# Fitting a minibinder to a Bacillus YppE family protein

This site on a YppE family protein from Bacillus mixes oily and charged side chains: exposed phenylalanines sit in loops beside helices bearing valine, threonines, lysines and acids. The problem for an 89-residue helical minibinder is to cover the nonpolar surface while accommodating the charges around it. All structures and binding effects here come from computation, and none has been measured.

Target sequence: MKYKELARSTELLQQYNQELGSIYDRVKQKGEPEDFFTIVKPFADKVKDEIELWEPLVLKWINQEKPKYFYKQQVENLKENITTVSVQAFFPKTGAKRFKELVRSNQYNLDSILKRINM

Starting binder: MDKKVYRRLKKALDNLKAEEFIEIAFDYYEDDKEELVEILAEVIKNSKKLSKEQQEIIEFAIYLLEKFLEAKGKKQSKEIRAELEKKKN

Structure prediction before any mutation:
Amino acid sequence: MKYKELARSTELLQQYNQELGSIYDRVKQKGEPEDFFTIVKPFADKVKDEIELWEPLVLKWINQEKPKYFYKQQVENLKENITTVSVQAFFPKTGAKRFKELVRSNQYNLDSILKRINM
Amino acid sequence: MDKKVYRRLKKALDNLKAEEFIEIAFDYYEDDKEELVEILAEVIKNSKKLSKEQQEIIEFAIYLLEKFLEAKGKKQSKEIRAELEKKKN
Repeated sequence: MKYKELARSTELLQQYNQELGSIYDRVKQKGEPEDFFTIVKPFADKVKDEIELWEPLVLKWINQEKPKYFYKQQVENLKENITTVSVQAFFPKTGAKRFKELVRSNQYNLDSILKRINM
Repeated sequence: MDKKVYRRLKKALDNLKAEEFIEIAFDYYEDDKEELVEILAEVIKNSKKLSKEQQEIIEFAIYLLEKFLEAKGKKQSKEIRAELEKKKN
């Protein structure tokens, strides 16, 4: 596979996005926050670090393969949206419908990248 | 300025009660967004040298405000970030 590292990083972000969806439901149902230093901050940092690794990889792929209808703006939007869910999941002030729409949008875009790489 | 909210935020920050700090900030945000920014800036200004952990709490709270408050929050958080930068040195 030509883009093995991009595929691995994209799959990991996909996993984090799914976990964040579950975290939102758990924290909202529980009605109490998770421990900041042992749970919240480490998970948010993990997501942030993976996005920082992922971004140059996906931009390189776009530059080399010029995939149809997937541009630098989509990368920026996806980065912002994954970051947003990574912090909002732990402090679920956002309504569930809007949060889950964002999680589903992230899932769709990450899956689109994986499908294009694996053709 | 709401001195009760200020004292609660300062105490939470001093004792590294991150979850309490964040929840107090968001609860007061619903009451008066502009005053929350002033209170947070005052908490930072009246802190001596912020520990790395205290900086992490404040940075996360600012980040949540930006994501939760949309474009308006990004403008308001700029003042808080400026005060935070003064305390990193």

Each step modifies the best design so far and is compared with it. Replacements are always in the binder.

## Step 1

What happens with I22A/F60M? Both original residues touch target Phe36 and Phe91, and Phe60 also meets Val40 and Val87.

Computed binding goes down sharply, and no reliable complex emerges. Shrinking one side chain and removing the other's ring probably strips too much from the hydrophobic contact.

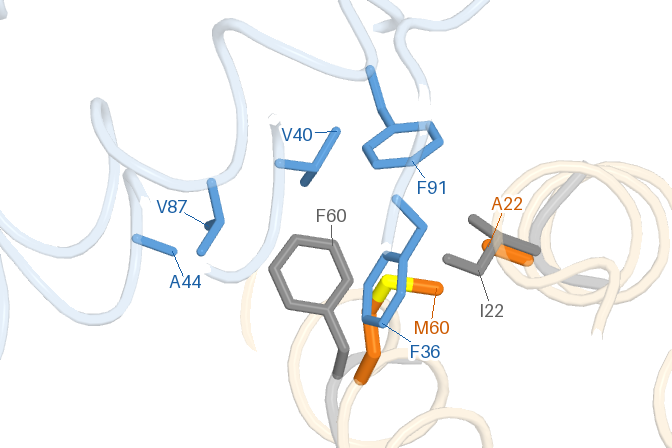
I22A/F60M overlaid on the earlier pose near Phe36, Val87 and Phe91, with old side chains gray, new ones orange and target residues blue. Here and below, any dashes link polar atoms that lie close in one sampled model; the text goes by what most predictions agree on, which may be fewer bonds.

## Step 2

How does F26Y/F60L/L64V fare? Phe26 grazes target Lys93, while Phe60 and Leu64 share target Val87 and Phe91.

It underperforms badly in silico, with no dependable placement. Leucine and valine remain oily but may be too small to fill the same space.

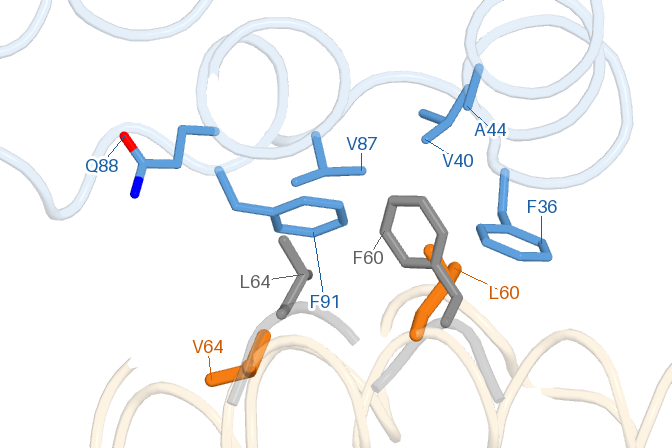
F60L/L64V overlaid on the earlier pose near target Phe36, Val87 and Phe91.

## Step 3

What does A18E/E23D do? Ala18 rests against target Phe36, and Glu23 has no lasting partner.

Predicted binding is much weaker, and the docking is uncertain. A bulky carboxylate beside an aromatic ring is a plausible cause, though aspartate could also unsettle the helix.

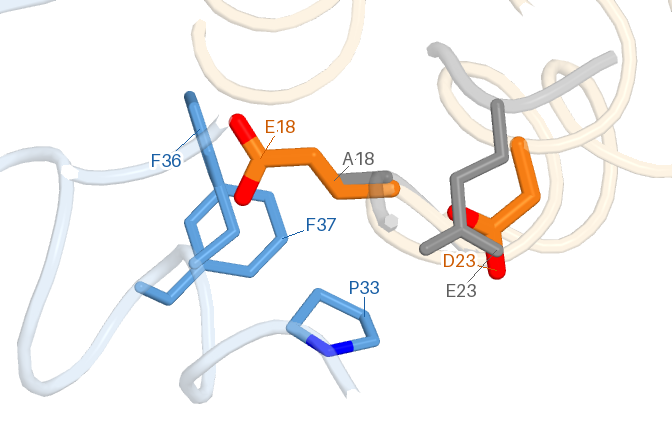
A18E/E23D overlaid on the earlier pose near target Pro33, Phe36 and Phe37.

## Step 4

What follows from A18G/E19S? Both residues contact target Phe36. Glu19 also hydrogen-bonds to its backbone, touches Pro33 and lies near the negative Asp35.

The variant is expected to be a stronger binder and is carried forward. Ser19 hydrogen-bonds to the backbone of both target Glu34 and Phe36. Gly18 only brushes Phe36, which binder Ile57 now reaches. Less bulk and charge repulsion probably let this loop settle against the binder.

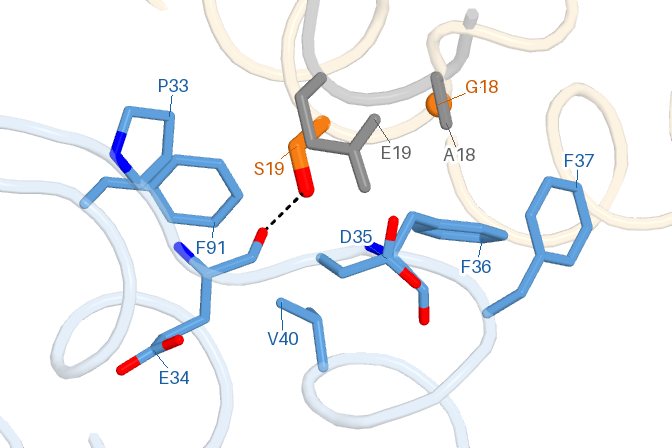
A18G/E19S beside target Pro33, Glu34, Asp35 and Phe36.

## Step 5

How does E53T/F68H compare? Glu53 lies against target Phe37, and Phe68 against target Thr84.

Computed binding drops steeply, leaving no trustworthy pose. Threonine has less reach and histidine is more polar, so either could cost nonpolar contact.

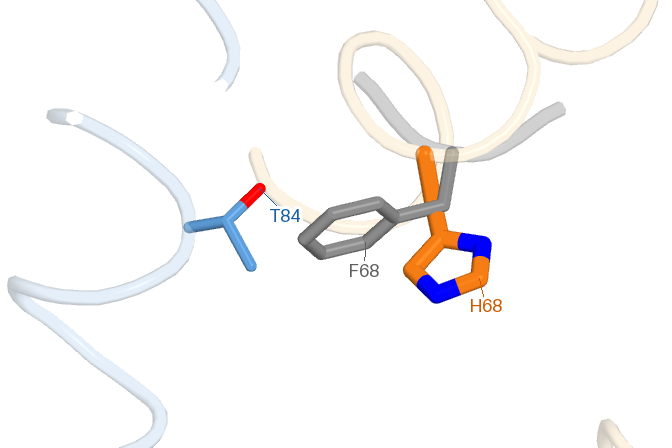
F68H overlaid on the earlier pose beside target Thr84.

## Step 6

What about F26M/E35L? Binder Phe26 now touches target Val87, while Glu35 has no regular contact.

Predicted binding is essentially unchanged, and the pair is dropped. Met26 trades Val87 for target Phe91, apparently an even exchange, and Leu35 stays out of the interface.

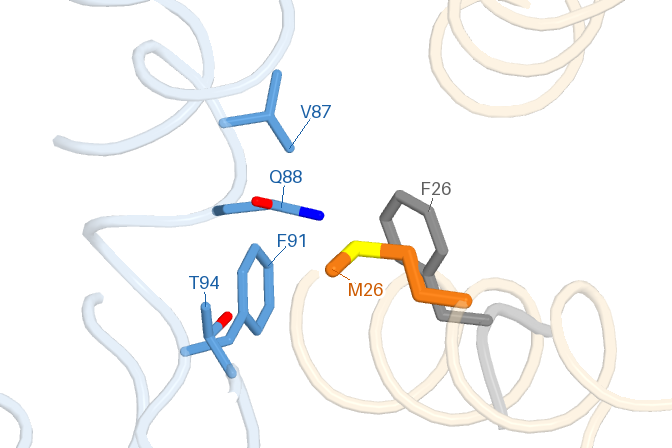
F26M near target Val87 and Phe91.

## Step 7

What happens with F26M/Y63N? Phe26 contacts target Val87, and Tyr63 leans on target Lys48.

This pair outperforms in silico and is kept. Met26 spans target Val87 and Phe91, Asn63 only skims Lys48, and binder Phe60 leaves target Val40. Since F26M brought no gain in step 6, Y63N may be responsible, perhaps by relieving crowding.

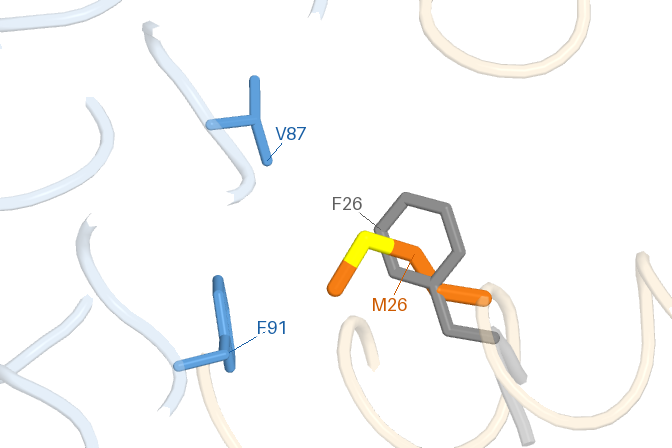
F26M beside target Val87 and Phe91.

## Step 8

What does E23P/F60R/K67E do? Glu23 touches target Phe91 and Lys93, Phe60 sits among target Phe36, Lys41, Ala44 and Val87, and Lys67 forms a salt bridge with target Glu80.

A far weaker binder is expected, with no credible docking. Each replacement is suspect: proline disrupts helices, arginine brings charge into an oily patch, and glutamate would repel Glu80.

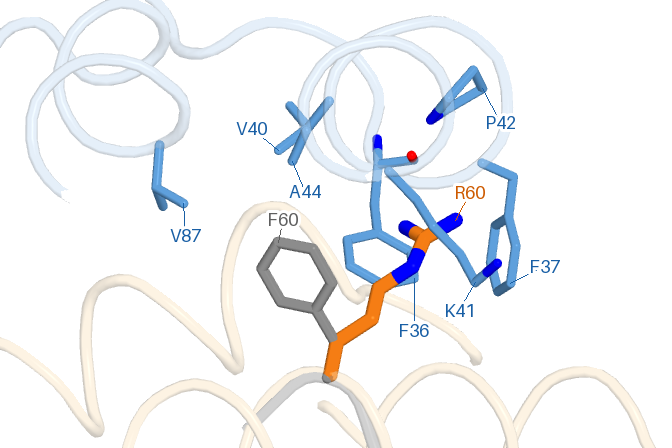
F60R overlaid on the earlier pose near target Phe36, Lys41, Ala44 and Val87.

## Step 9

How does Y29I/K67M/A71E fare? Of the original residues, only Lys67 consistently engages the target, through its salt bridge to Glu80.

Computed binding goes up, and all three are retained. Met67 nestles among target Lys48, Ile51, Lys79 and Thr83, while Ile29 and Glu71 find no partner. Binder Ile22 and Met26 leave target Phe91, but Met26 gains Thr84 and binder Phe60 gains Asp45. Covering isoleucine and the carbon stems of lysines may repay the lost salt bridge.

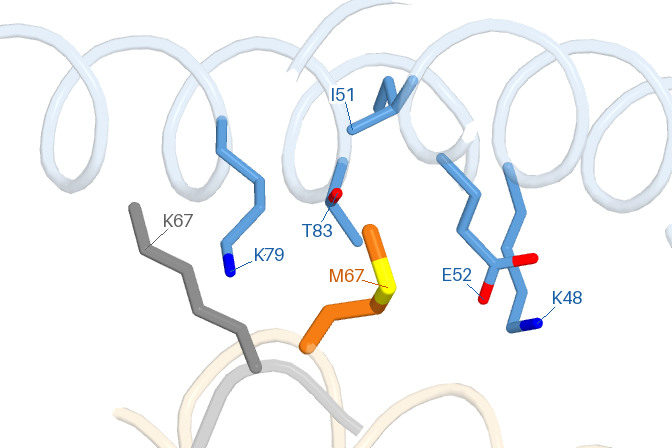
K67M near target Lys48, Ile51, Lys79 and Thr83, with the old binder overlaid on the new pose.

## Step 10

What follows from I57L/F60Y? Ile57 touches target Phe36 and Phe37, and Phe60 extends from target Phe36 across Lys41, Ala44 and Asp45 to Val87.

Predicted binding is much weaker. Leu57 and binder Glu56 lose Phe37, while Tyr60 loses Asp45 and Val87. Altered branching and an added hydroxyl seem enough to spoil a close fit.

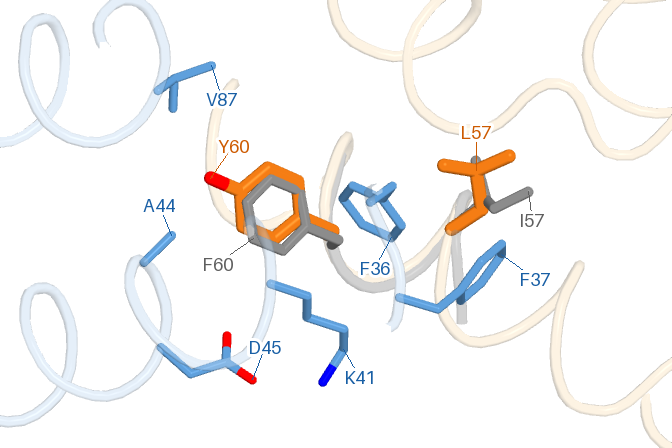
I57L/F60Y near target Phe36, Phe37, Asp45 and Val87.

## Step 11

What about S19T/I57F/F60A? Ser19 bonds to the target loop's backbone and touches Phe91, while Ile57 and Phe60 share target Phe36.

The variant underperforms heavily in silico and cannot be placed reliably. Alanine probably leaves a hollow that a ring at 57 cannot fill, and threonine may crowd the loop.

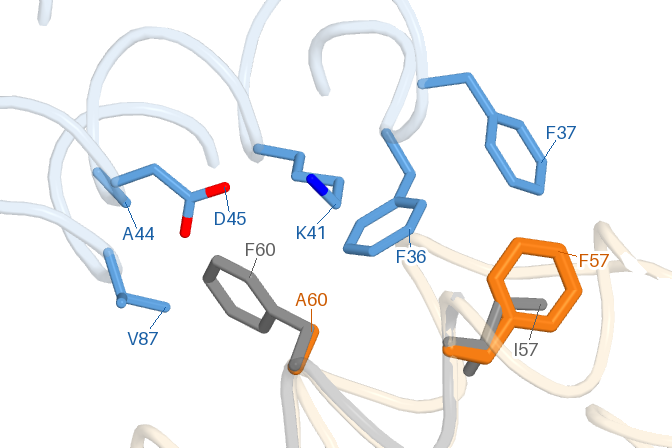
I57F/F60A overlaid on the earlier pose near target Phe36, Phe37 and Val87.

## Step 12

How does I22V/F68L compare? Ile22 contacts target Phe36, and Phe68 lies along target Glu80 and Thr83.

Computed binding holds about level, so neither is adopted. Both smaller residues keep those partners, and Val22 adds target Phe91, although binder Leu64 loses target Val87. These positions appear to tolerate modest trimming if they stay hydrophobic.

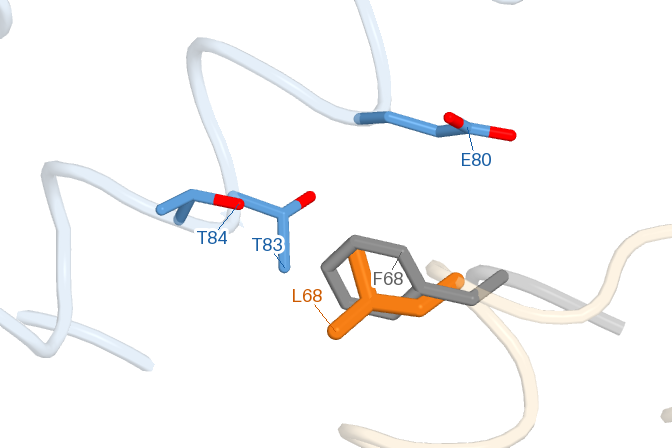
F68L beside target Glu80, Thr83 and Thr84.

## Step 13

What does E23R/K33Q do? Glu23 rests on target Phe91, and Lys33 grazes target Glu80.

The result is expected to be a weaker binder. Arg23 keeps Phe91 but approaches target Lys93, where like charges probably repel. Gln33 makes no lasting contact, and binder Ser19, Phe60 and Leu64 each lose a partner.

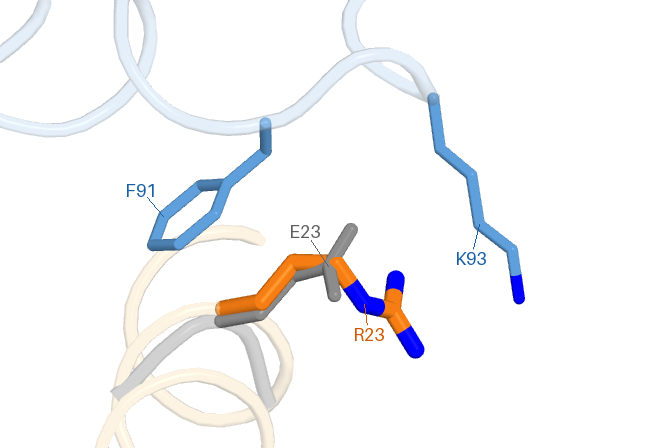
E23R beside target Phe91 and Lys93.

## Step 14

What happens with E23W/E53R/I57L? Glu23 meets target Phe91, while Glu53 and Ile57 both touch target Phe37.

Computed binding falls a long way. Trp23 reaches target Phe91, Lys93 and Thr94, and Arg53 keeps Phe37, but Leu57 and binder Glu56 lose that ring, as in step 10. The repetition casts suspicion on I57L without isolating it.

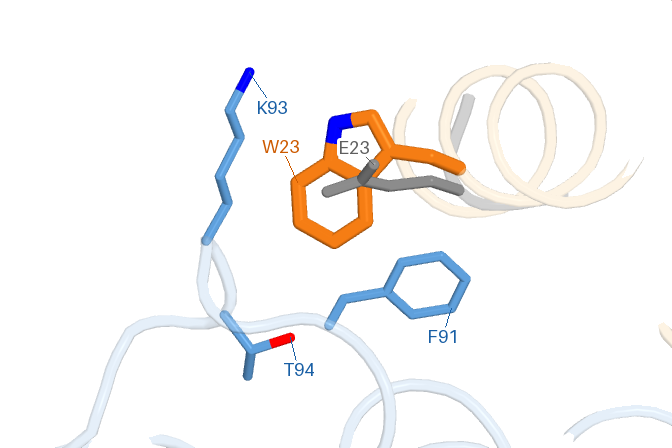
E23W beside target Phe91, Lys93 and Thr94.

## Step 15

How does E23L/F60Q fare? Glu23 touches target Phe91, and Phe60 covers the patch between target Phe36 and Val87.

Predicted binding is far weaker, with no convincing complex. Polar, flexible glutamine is probably a poor substitute for the ring, though Leu23 may contribute.

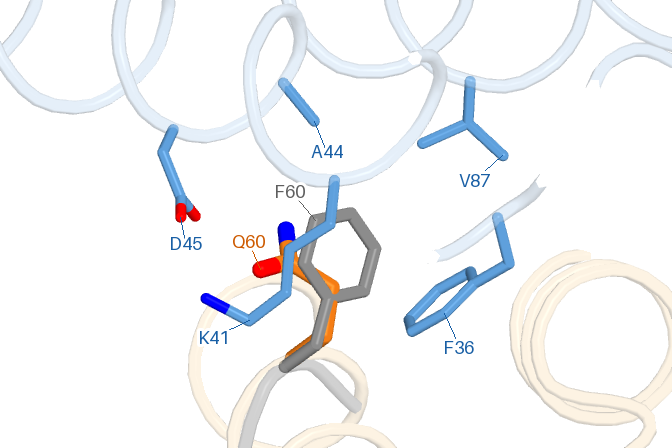
F60Q near target Phe36, Ala44 and Val87.

## Step 16

What follows from L16V/E30L/E70D? Leu16 brushes target Phe37, Glu30 forms a salt bridge with target Arg98, and Glu70 has no stable partner.

The variant outperforms in silico and becomes the best design so far. Val16 sits more firmly against Phe37, Leu30 meets target Thr84, and Asp70 remains unengaged. The added nonpolar contact may outweigh a salt bridge, which is often worth little when exposed to water.

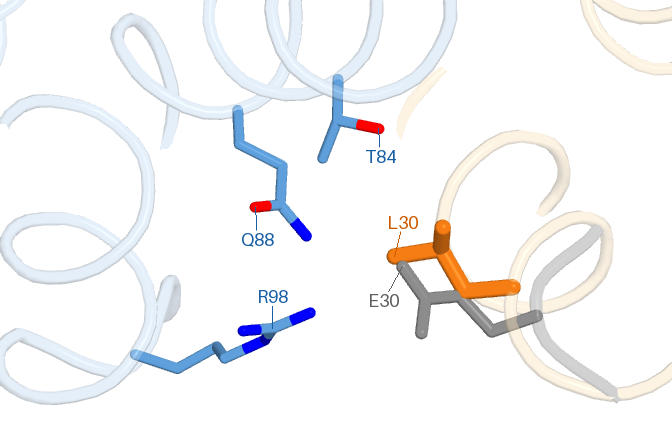
E30L near target Thr84, Gln88 and Arg98.

## Step 17

What about V16I/Y28T/M67R? Val16 touches target Phe37, Tyr28 has no consistent contact, and Met67 lies among target Lys48, Ile51, Lys79 and Thr83.

Computed binding hardly moves, and these replacements are set aside. Ile16 keeps Phe37, Thr28 finds no partner, and Arg67 retains only Lys48 and Thr83. The contacts do not explain why losing the others costs so little.

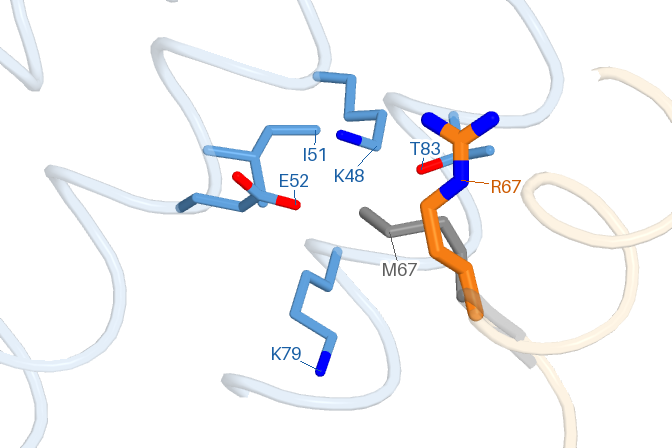
M67R near target Lys48, Ile51, Lys79 and Thr83.

## What this target wants

The best design overall comes from step 16 and carries L16V/A18G/E19S/F26M/Y29I/E30L/Y63N/K67M/E70D/A71E. Its interface is modelled with confidence, and its predicted binding is much stronger than that of the starting design.

Final binder: MDKKVYRRLKKALDNVKGSEFIEIAMDYILDDKEELVEILAEVIKNSKKLSKEQQEIIEFAINLLEMFLDEKGKKQSKEIRAELEKKKN

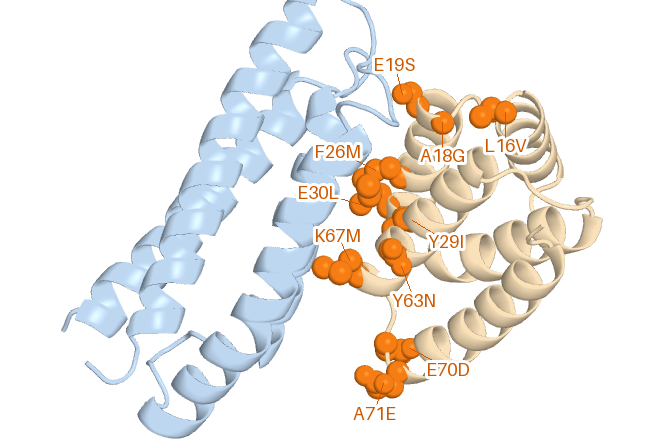
The final complex, with the target pale blue, the binder pale orange and side chains that differ from the start as orange spheres.

The predictions favor a hydrophobic center, with binder Phe60 between target Phe36 and Val87, Ile57 against Phe36 and Phe37, Ile22 or Val22 on Phe36, and Leu64 on Val87. Every variant lacking Phe60 or Ile57 fares far worse in silico, although each also carries other replacements.

Beside the target's loop, they favor small residues: glycine at binder position 18 and a backbone-bonding serine at 19, with valine or isoleucine at 16 against Phe37. Along the target's helices, they favor nonpolar Met26 and Leu30 near Thr84, a compact Asn63, a long side chain such as methionine at 67, and phenylalanine or leucine at 68. The salt bridges from positions 30 and 67 appear dispensable.

The computed results argue against a bulky acid at binder position 18, positive charge near target Lys93, and giving up Glu23 or Glu53, whose replacements appear only in poorer variants. Above all, they argue against disturbing the close fit around target Phe36 and Phe37.